# Substitutions in a minibinder against an EthD domain-containing protein

The target, a bacterial EthD domain-containing protein: MQTEQTLIKLICHFKRKPGLTLEQFRDYYENHHVKLVLELLPHPIDYRRNYRIDDAKFDPFDQHADGEPDYDVITESWYRREDLEEMAVIAARPEIAGPIVADEEEFMDRSATQLMLFEEYGTKGGVGGFRRLPEDALATR

The starting binder, 87 residues long: MTKEEYEKQSPPDKVALDLAIGQLLSDPWRAAMKAGDEEKAQEYVEKFDEVMADRKYLVKEYGLDILELMAYVKEKIKYVREKEAQQ

Here is the predicted structure of the unmutated complex.
Amino acid sequence: MQTEQTLIKLICHFKRKPGLTLEQFRDYYENHHVKLVLELLPHPIDYRRNYRIDDAKFDPFDQHADGEPDYDVITESWYRREDLEEMAVIAARPEIAGPIVADEEEFMDRSATQLMLFEEYGTKGGVGGFRRLPEDALATR
Amino acid sequence: MTKEEYEKQSPPDKVALDLAIGQLLSDPWRAAMKAGDEEKAQEYVEKFDEVMADRKYLVKEYGLDILELMAYVKEKIKYVREKEAQQ
């Protein structure tokens, strides 16, 4: 009898490199960095990038401090427990992490990066909101 | 901590340790590659394998407090570099 799969959610916060617009940051991430990450690392069950909308006036409670937003994108990925452990070992290798970090330095402010693990809960027994990535986005053909 | 005790650790703790080790070694790897010194870059790959072989011993010495583990990993890497410089 197979045990029930345990899903773990990885969330990363990134801030754009000074001098980039949000559009430039998003374009580089979507058209270059995502491809590099998927080439070098085991694939998650789902992988989402959630880009901040540049709306400095969206503050219905008038609570903004005088600082800049802490991040420009929140990424989400889902793994089975055993797959996350394997991914972490691979991602830690210098010849894997090095090219990824080098690419991040092209468009990210890496001093603002945060990586966190989450257990995801939904309302009314809903399954997590992840979707499979299109096969043509992940597969080698 | 024994190997068995380490294998029972939660995924967040194991993942954090592995990624911390990778972060500490990827910077010098990148510097070597930028300098065109692929032999030195390969040495950092080999150092990664060495440190990863020791990581359950690292947990034994410090538990899974990531700040303490990162400090220990930094000292391990420093020691290896110093030993190599004395050849």
């Amino acid at each position: 009898m197979q045990t029930e799969q345990t899903l773990i959610k990885l969330i990363c916060h990134f801030k754009r490199k000074p001098g980039l617009t949000l559009e430039q940051f998003r374009d580089y991430y979507e058209n270059h960095h995502v491809k590099l990450v998927l080439e070098l690392l085991p694939h998650p069950i789902d992988y989402r990038r959630n880009y901040r909308i540049d709306d400095a006036k969206f503050d219905p409670f008038d609570q903004h401090a005088d600082g800049e937003p802490d991040y420009d994108v929140i990424t989400e990925s889902w793994y089975r427990r055993e797959d996350l452990e394997e991914m972490a070992v691979i991602a830690a290798r210098p010849e894997i992490a090095g090219p990824i970090v080098a690419d991040e330095e092209e468009f990210m402010d890496r001093s603002a990066t945060q990586l966190m693990l989450f257990e995801e809960y939904g309302t009314k027994g809903g399954v997590g909101g992840f979707r499979r990535l299109p096969e043509d986005a992940l597969a080698t053909r | 901590m024994t190997k068995e005790e380490y294998e029972k650790q939660s995924p967040p703790d194991k993942v954090a340790l592995d990624l911390a080790i990778g972060q500490l070694l990827s910077d010098p790897w990148r510097a070597a590659m930028k300098a065109g010194d692929e032999e030195k870059a390969q040495e950092y790959v080999e150092k990664f394998d060495e440190v990863m072989a020791d990581r359950k011993y690292l947990v034994k010495e410090y538990g899974l407090d990531i700040l303490e583990l990162m400090a220990y990993v930094k000292e391990k890497i420093k020691y290896v570099r110093e030993k190599e410089a004395q050849q």

The site is a mostly helical stretch of the target from Arg81 to Glu105, mixing charged side chains with small and nonpolar ones. The binder meets it largely through helices 2 and 3. All structures and outcomes here come from computation, not from experiment.

Each round alters the working design, the best binder so far. Residues belong to the binder unless labelled as the target's.

## Round 1: E7D + V15W

Glu7 in helix 1 has no lasting target contact, while Val15 in helix 2 rests against target Leu84 and Ala88. Predicted affinity increases, and both substitutions are kept. Trp15 hydrogen-bonds to target Glu85, Phe48 gains contact with target Val89, and Asp7 remains uninvolved. The indole NH, a donor that valine lacks, may explain the gain, though neither substitution is tested alone.

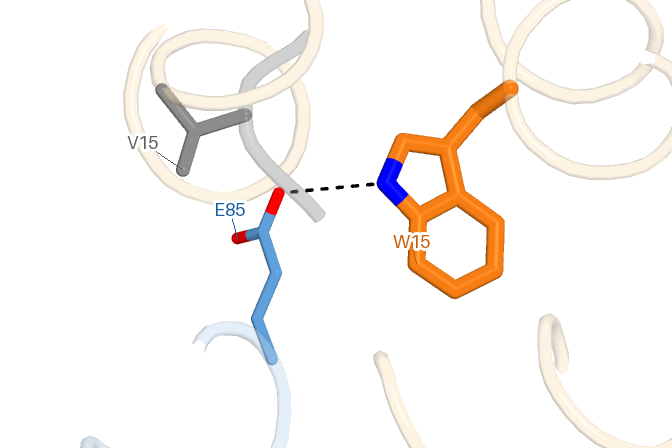
V15W near target Glu85, with the old binder overlaid on the new pose (old side chain gray, new orange, target residues blue). Dashes in these pictures mark polar contacts in a single prediction; the text goes by what most predictions agree on, which may be fewer bonds.

## Round 2: Q23E + R55K + I66V

Gln23 in helix 2 touches target Ala92, Arg55 in helix 3 grazes target Glu85, and Ile66 in helix 4 lies against target Leu84 and Glu85. Predicted binding is weaker, so the working design stands. Glu23 keeps its contact, but Lys55 has none, Val66 loses target Leu84, and Phe48 loses target Val89. Thinner nonpolar packing is a plausible cause.

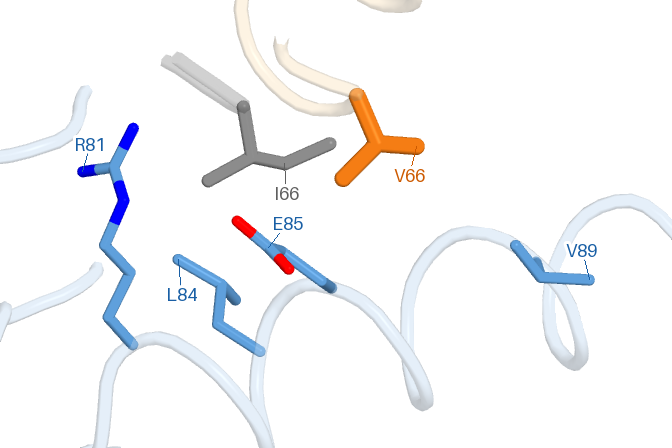
I66V with target Arg81, Leu84, Glu85 and Val89.

## Round 3: Q23L + S26H + D49F

Gln23 touches target Ala92, and its helix neighbor Ser26 brushes target Pro94, Ala97 and Gly98. Asp49 in helix 3 forms a salt bridge with target Arg93. The set is expected to reduce affinity sharply and is dropped. No reliable pose emerges. Phenylalanine cannot replace the charge pair, and histidine may crowd the target helix.

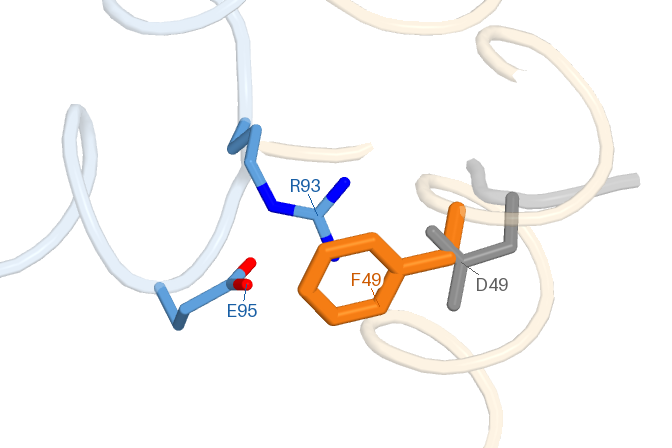
D49F overlaid on the earlier pose, with target Arg93 and Glu95.

## Round 4: R30Y + F48E

Arg30 in helix 2 lies along target Gly98, Val101 and Ala102 and pairs with target Glu105. Phe48 in helix 3 covers target Val89, Ala92, Arg93 and Pro94. This pair is predicted to destabilize the complex severely and is discarded. The binder cannot be placed with confidence. Losing a salt bridge or putting a charge on a largely nonpolar patch could each be responsible.

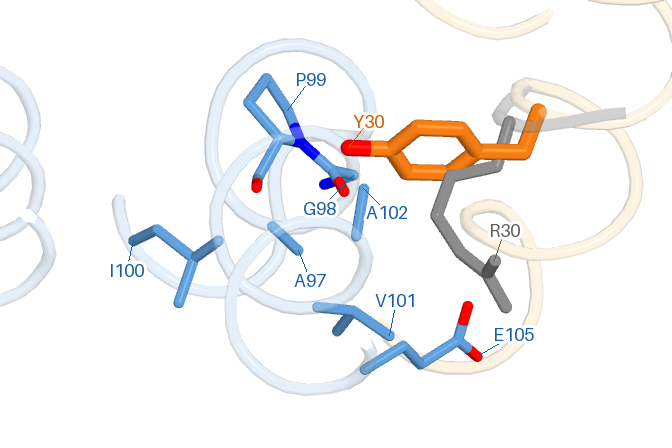
R30Y overlaid on the earlier pose, with target Ala97 through Ala102 and Glu105.

## Round 5: M33K

Met33 in helix 2 makes no persistent contact with the target. With lysine there, predicted binding is stronger, and M33K joins the working design. Lys33 makes no contact either, but Leu19 now meets target Ala92, and Val59 forms a backbone-mediated hydrogen bond with target Glu85. Any effect seems indirect, since the contacts at position 33 do not explain it.

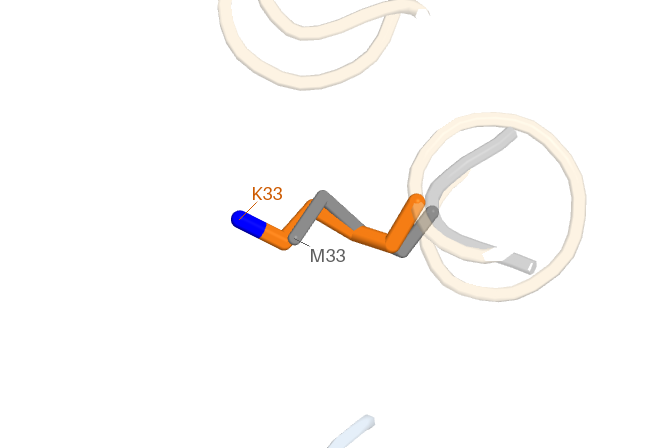
M33K, with no target residue near enough to draw.

## Round 6: Q23N + M52F

Gln23 sits against target Ala92, and Met52 in helix 3 against target Val89. Predicted affinity decreases, and neither substitution is kept. Phe52 still reaches target Val89, but the shorter Asn23 only skims target Ala92, which Leu19 loses altogether. The ring apparently fails to make up for this looser fit.

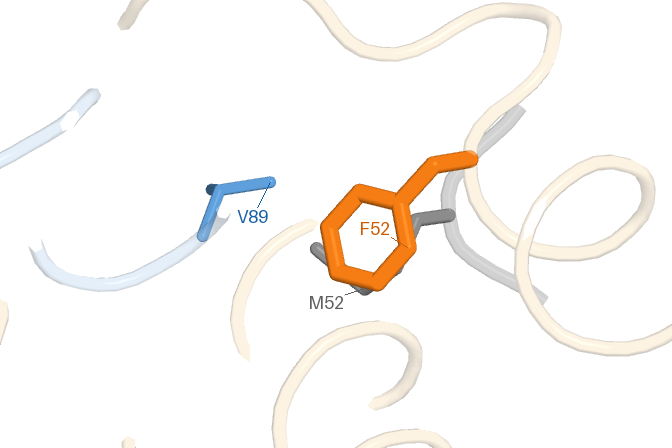
M52F beside target Val89.

## Round 7: S26K + F48I

Ser26 contacts target Ala97, while Phe48 spans target Val89, Ala92, Arg93 and Pro94. Predicted binding is far weaker, and the pair is set aside. The model finds no convincing pose. Lysine may be too long for the space at 26, or branched isoleucine may cover less than the flat ring does. This round cannot separate the two.

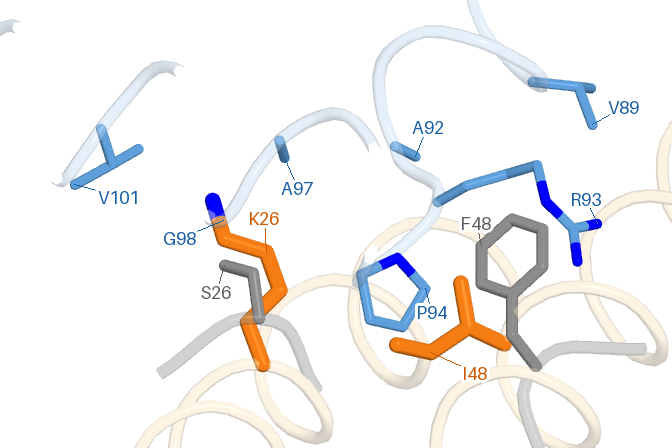
S26K + F48I overlaid on the earlier pose, with target residues including Ala92, Pro94 and Ala97.

## Round 8: W29F + D49E + L58K

Trp29 in helix 2 lies across target Pro94, Glu95, Gly98 and Pro99. In helix 3, Asp49 pairs with target Arg93, and Leu58 has a backbone-mediated hydrogen bond with target Glu85. The trio is expected to reduce affinity and is not adopted.

The smaller Phe29 misses target Pro99. Glu49 keeps the salt bridge but comes close to the like charge of target Glu95, and Lys58 only grazes target Glu85. Any of these could contribute.

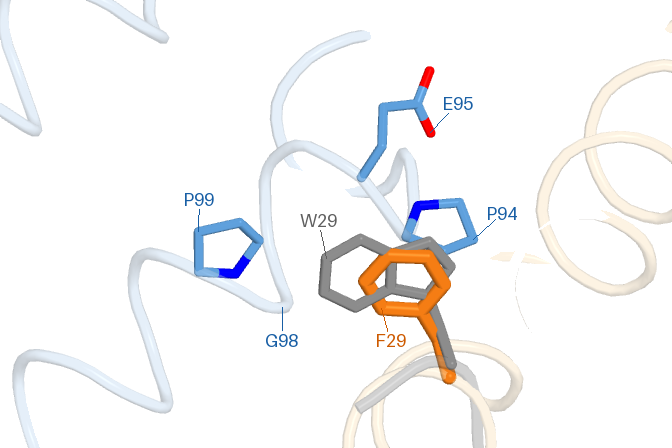
W29F with target Pro94, Glu95, Gly98 and Pro99.

## Round 9: E4A + R55M + I77K

Glu4 in helix 1 and Ile77 in helix 4 have no lasting target contacts, and Arg55 only brushes target Glu85. Together the substitutions are predicted to stabilize the complex, and all enter the working design.

Met55 settles against target Val89, while Ala4 and Lys77 stay out of the interface. Ser26 gains target Pro94, and Leu67 gains target Leu84. Meanwhile Leu19 and Gln23 lose target Ala92, Arg30 loses target Val101, and Asp65 nears the like-charged target Glu85. Methionine meeting valine is a likely nonpolar benefit, though it is not isolated.

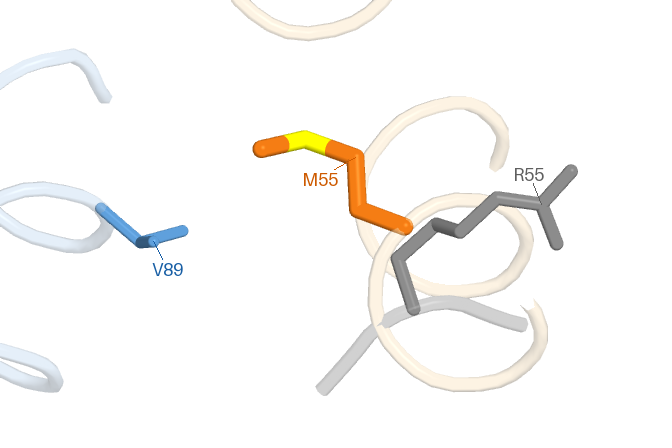
R55M beside target Val89.

## Round 10: R30K + M55K + D65H

Arg30 touches target Gly98 and Ala102 and pairs with target Glu105. Met55 contacts target Val89, and the loop residue Asp65 pairs with target Arg81, close to target Glu85. Predicted affinity decreases steeply, so the working design stays.

Lys30 retains the salt bridge but not the packing, Lys55 loses its contact, and His65 hardly reaches target Arg81. Leu25 and Ser26 also lose target Pro94, and Ser26 loses target Ala97. Preserving the charge at 30 seems insufficient amid these losses.

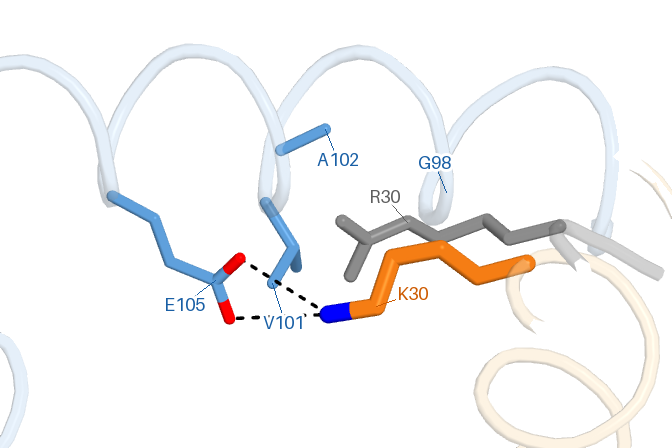
R30K with target Gly98, Val101, Ala102 and Glu105.

## Round 11: F48I

Phe48 now rests on target Ala92, Arg93 and Pro94. Isoleucine alone is predicted to destabilize the complex greatly, and it is rejected. No dependable pose results. Both side chains are hydrophobic, so the ring's size and flat shape probably matter. This substitution could also account for round 7 without any help from S26K.

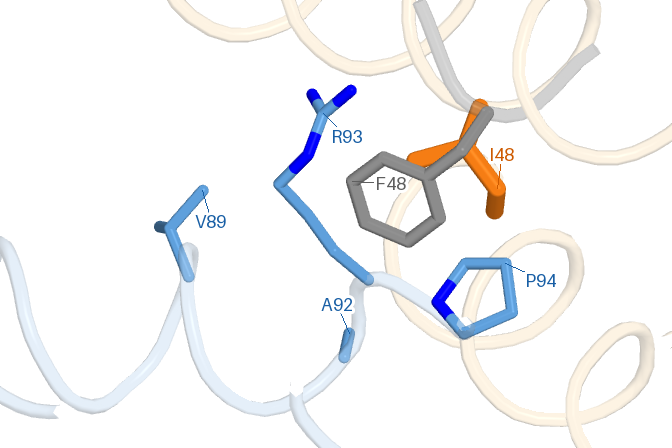
F48I with target Val89, Ala92, Arg93 and Pro94.

## Round 12: A71G

Ala71 in helix 4 has no stable target contact. Predicted binding is essentially unchanged, and the working design keeps alanine. Gly71 makes no contact either, and Ser26 loses target Ala97 at no evident cost.

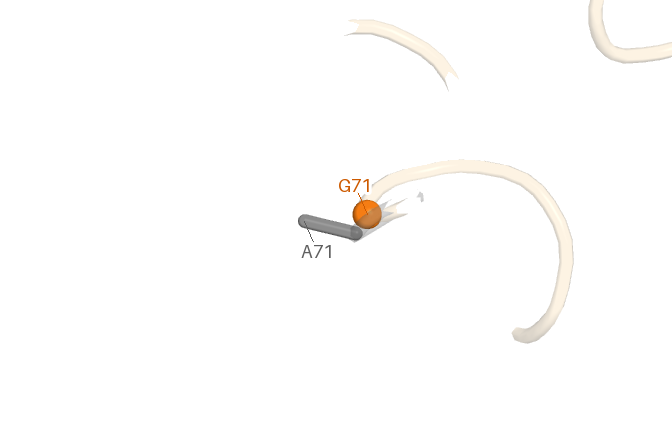
A71G, with no target residue close enough to show.

## Round 13: E61K

Glu61 in helix 3 does not consistently touch the target. Reversing its charge leaves predicted affinity about level, and the substitution is not retained. Lys61 also finds no partner, which probably explains the indifference.

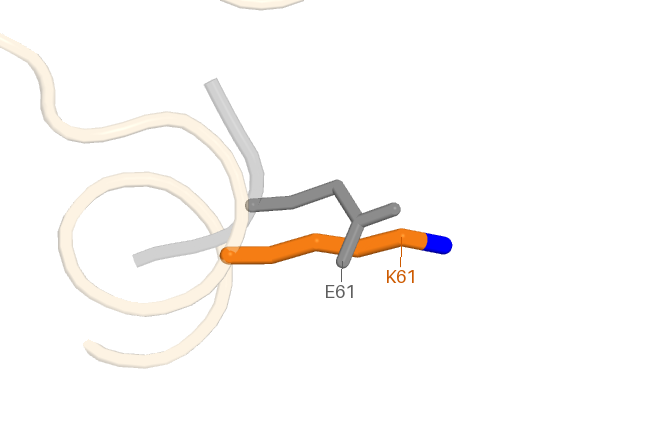
E61K, with no target residue within drawing range.

## Round 14: K40L + L69A + E82A

Lys40 in helix 3 and Leu69 and Glu82 in helix 4 all lack sustained target contacts. The set is expected to have little effect on affinity and is not carried forward. The replacements stay off the interface, and Met70's loss of target Ala88 appears tolerable.

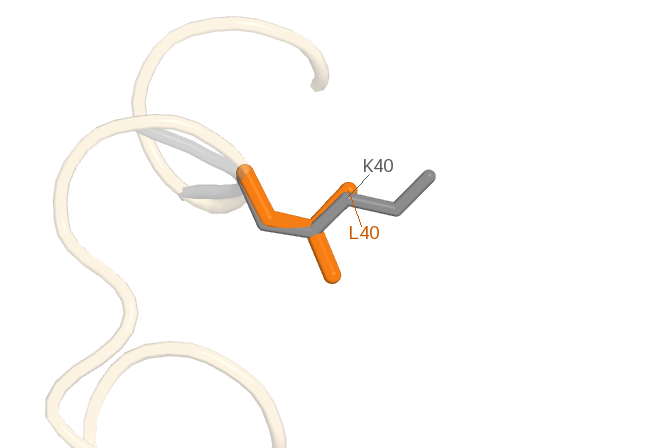
K40L, with no target residue nearby to draw.

## Round 15: S26E + W29Y + F48L

Ser26, Trp29 and Phe48 surround target Pro94 and together cover much of the stretch from target Ala92 to Pro99. Predicted binding is much weaker, and the set is dropped. No pose is trustworthy. Losing the ring at 48 may be enough, although a bulkier residue at 26 and a smaller one at 29 could add to the damage.

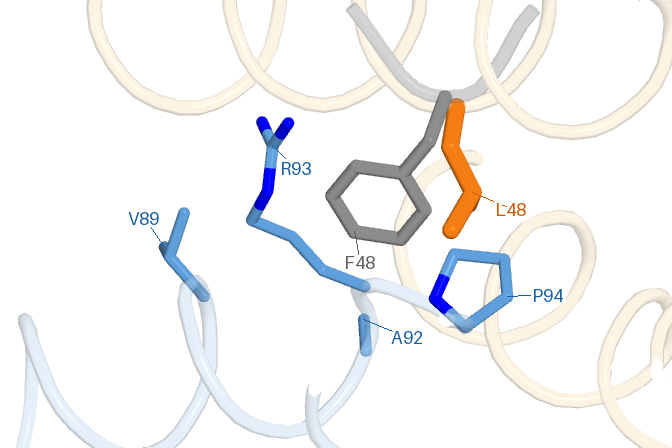
F48L with target Val89, Ala92, Arg93 and Pro94.

## Round 16: F48L + D49Q + D65A

Phe48 lies on target Ala92, Arg93 and Pro94, while Asp49 and Asp65 pair with target Arg93 and Arg81, respectively. The combination is expected to reduce affinity drastically and is discarded. The binder's placement is uncertain. Removing the ring and both acidic partners plausibly strips away packing and charge attraction at once.

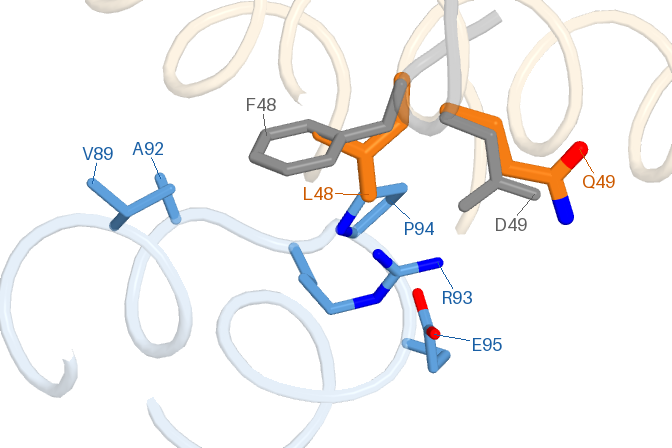
F48L + D49Q overlaid on the earlier pose, with target Val89 and Ala92 through Glu95.

## The final design

The best design overall comes from round 9 and carries E4A + E7D + V15W + M33K + R55M + I77K. Its predicted binding is far stronger than at the start, and its interface is modelled with confidence. Of the new residues, only Met55 appears among the final contacts, so the earlier Trp15 hydrogen bond is not an established anchor.

Final sequence: MTKAEYDKQSPPDKWALDLAIGQLLSDPWRAAKKAGDEEKAQEYVEKFDEVMADMKYLVKEYGLDILELMAYVKEKKKYVREKEAQQ

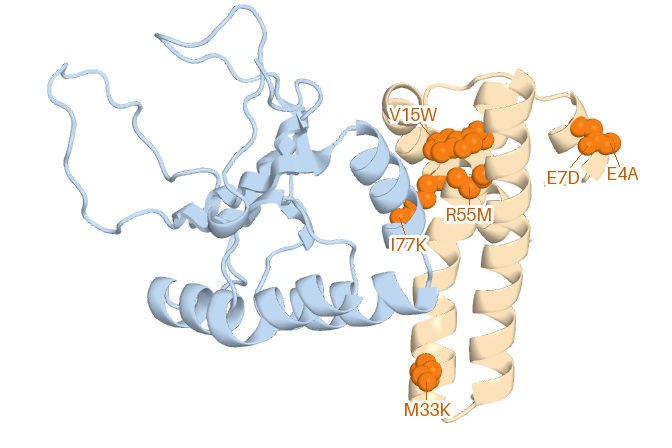
The final complex, with the target pale blue, the binder pale orange and side chains changed from the start as orange spheres.

## What this target wants

The predictions most clearly favor phenylalanine at binder position 48, against target Ala92, Arg93 and Pro94. Every variant lacking it fares far worse, including one with no other substitution.

Other preferences rest on combined substitutions and are less certain. The predictions favor a small Ser26 and a broad Trp29, alongside Leu25, around target Pro94. They favor Arg30, which both packs and pairs with target Glu105, and aspartates at 49 and 65 facing target Arg93 and Arg81. Methionines at 52 and 55 suit target Val89, while Ile66 and Leu67 cover the area around target Leu84 and Glu85.

The changes to avoid, by these predictions, are replacing the ring at 48, enlarging 26, shrinking 29, putting lysine at 55 and removing the salt bridges.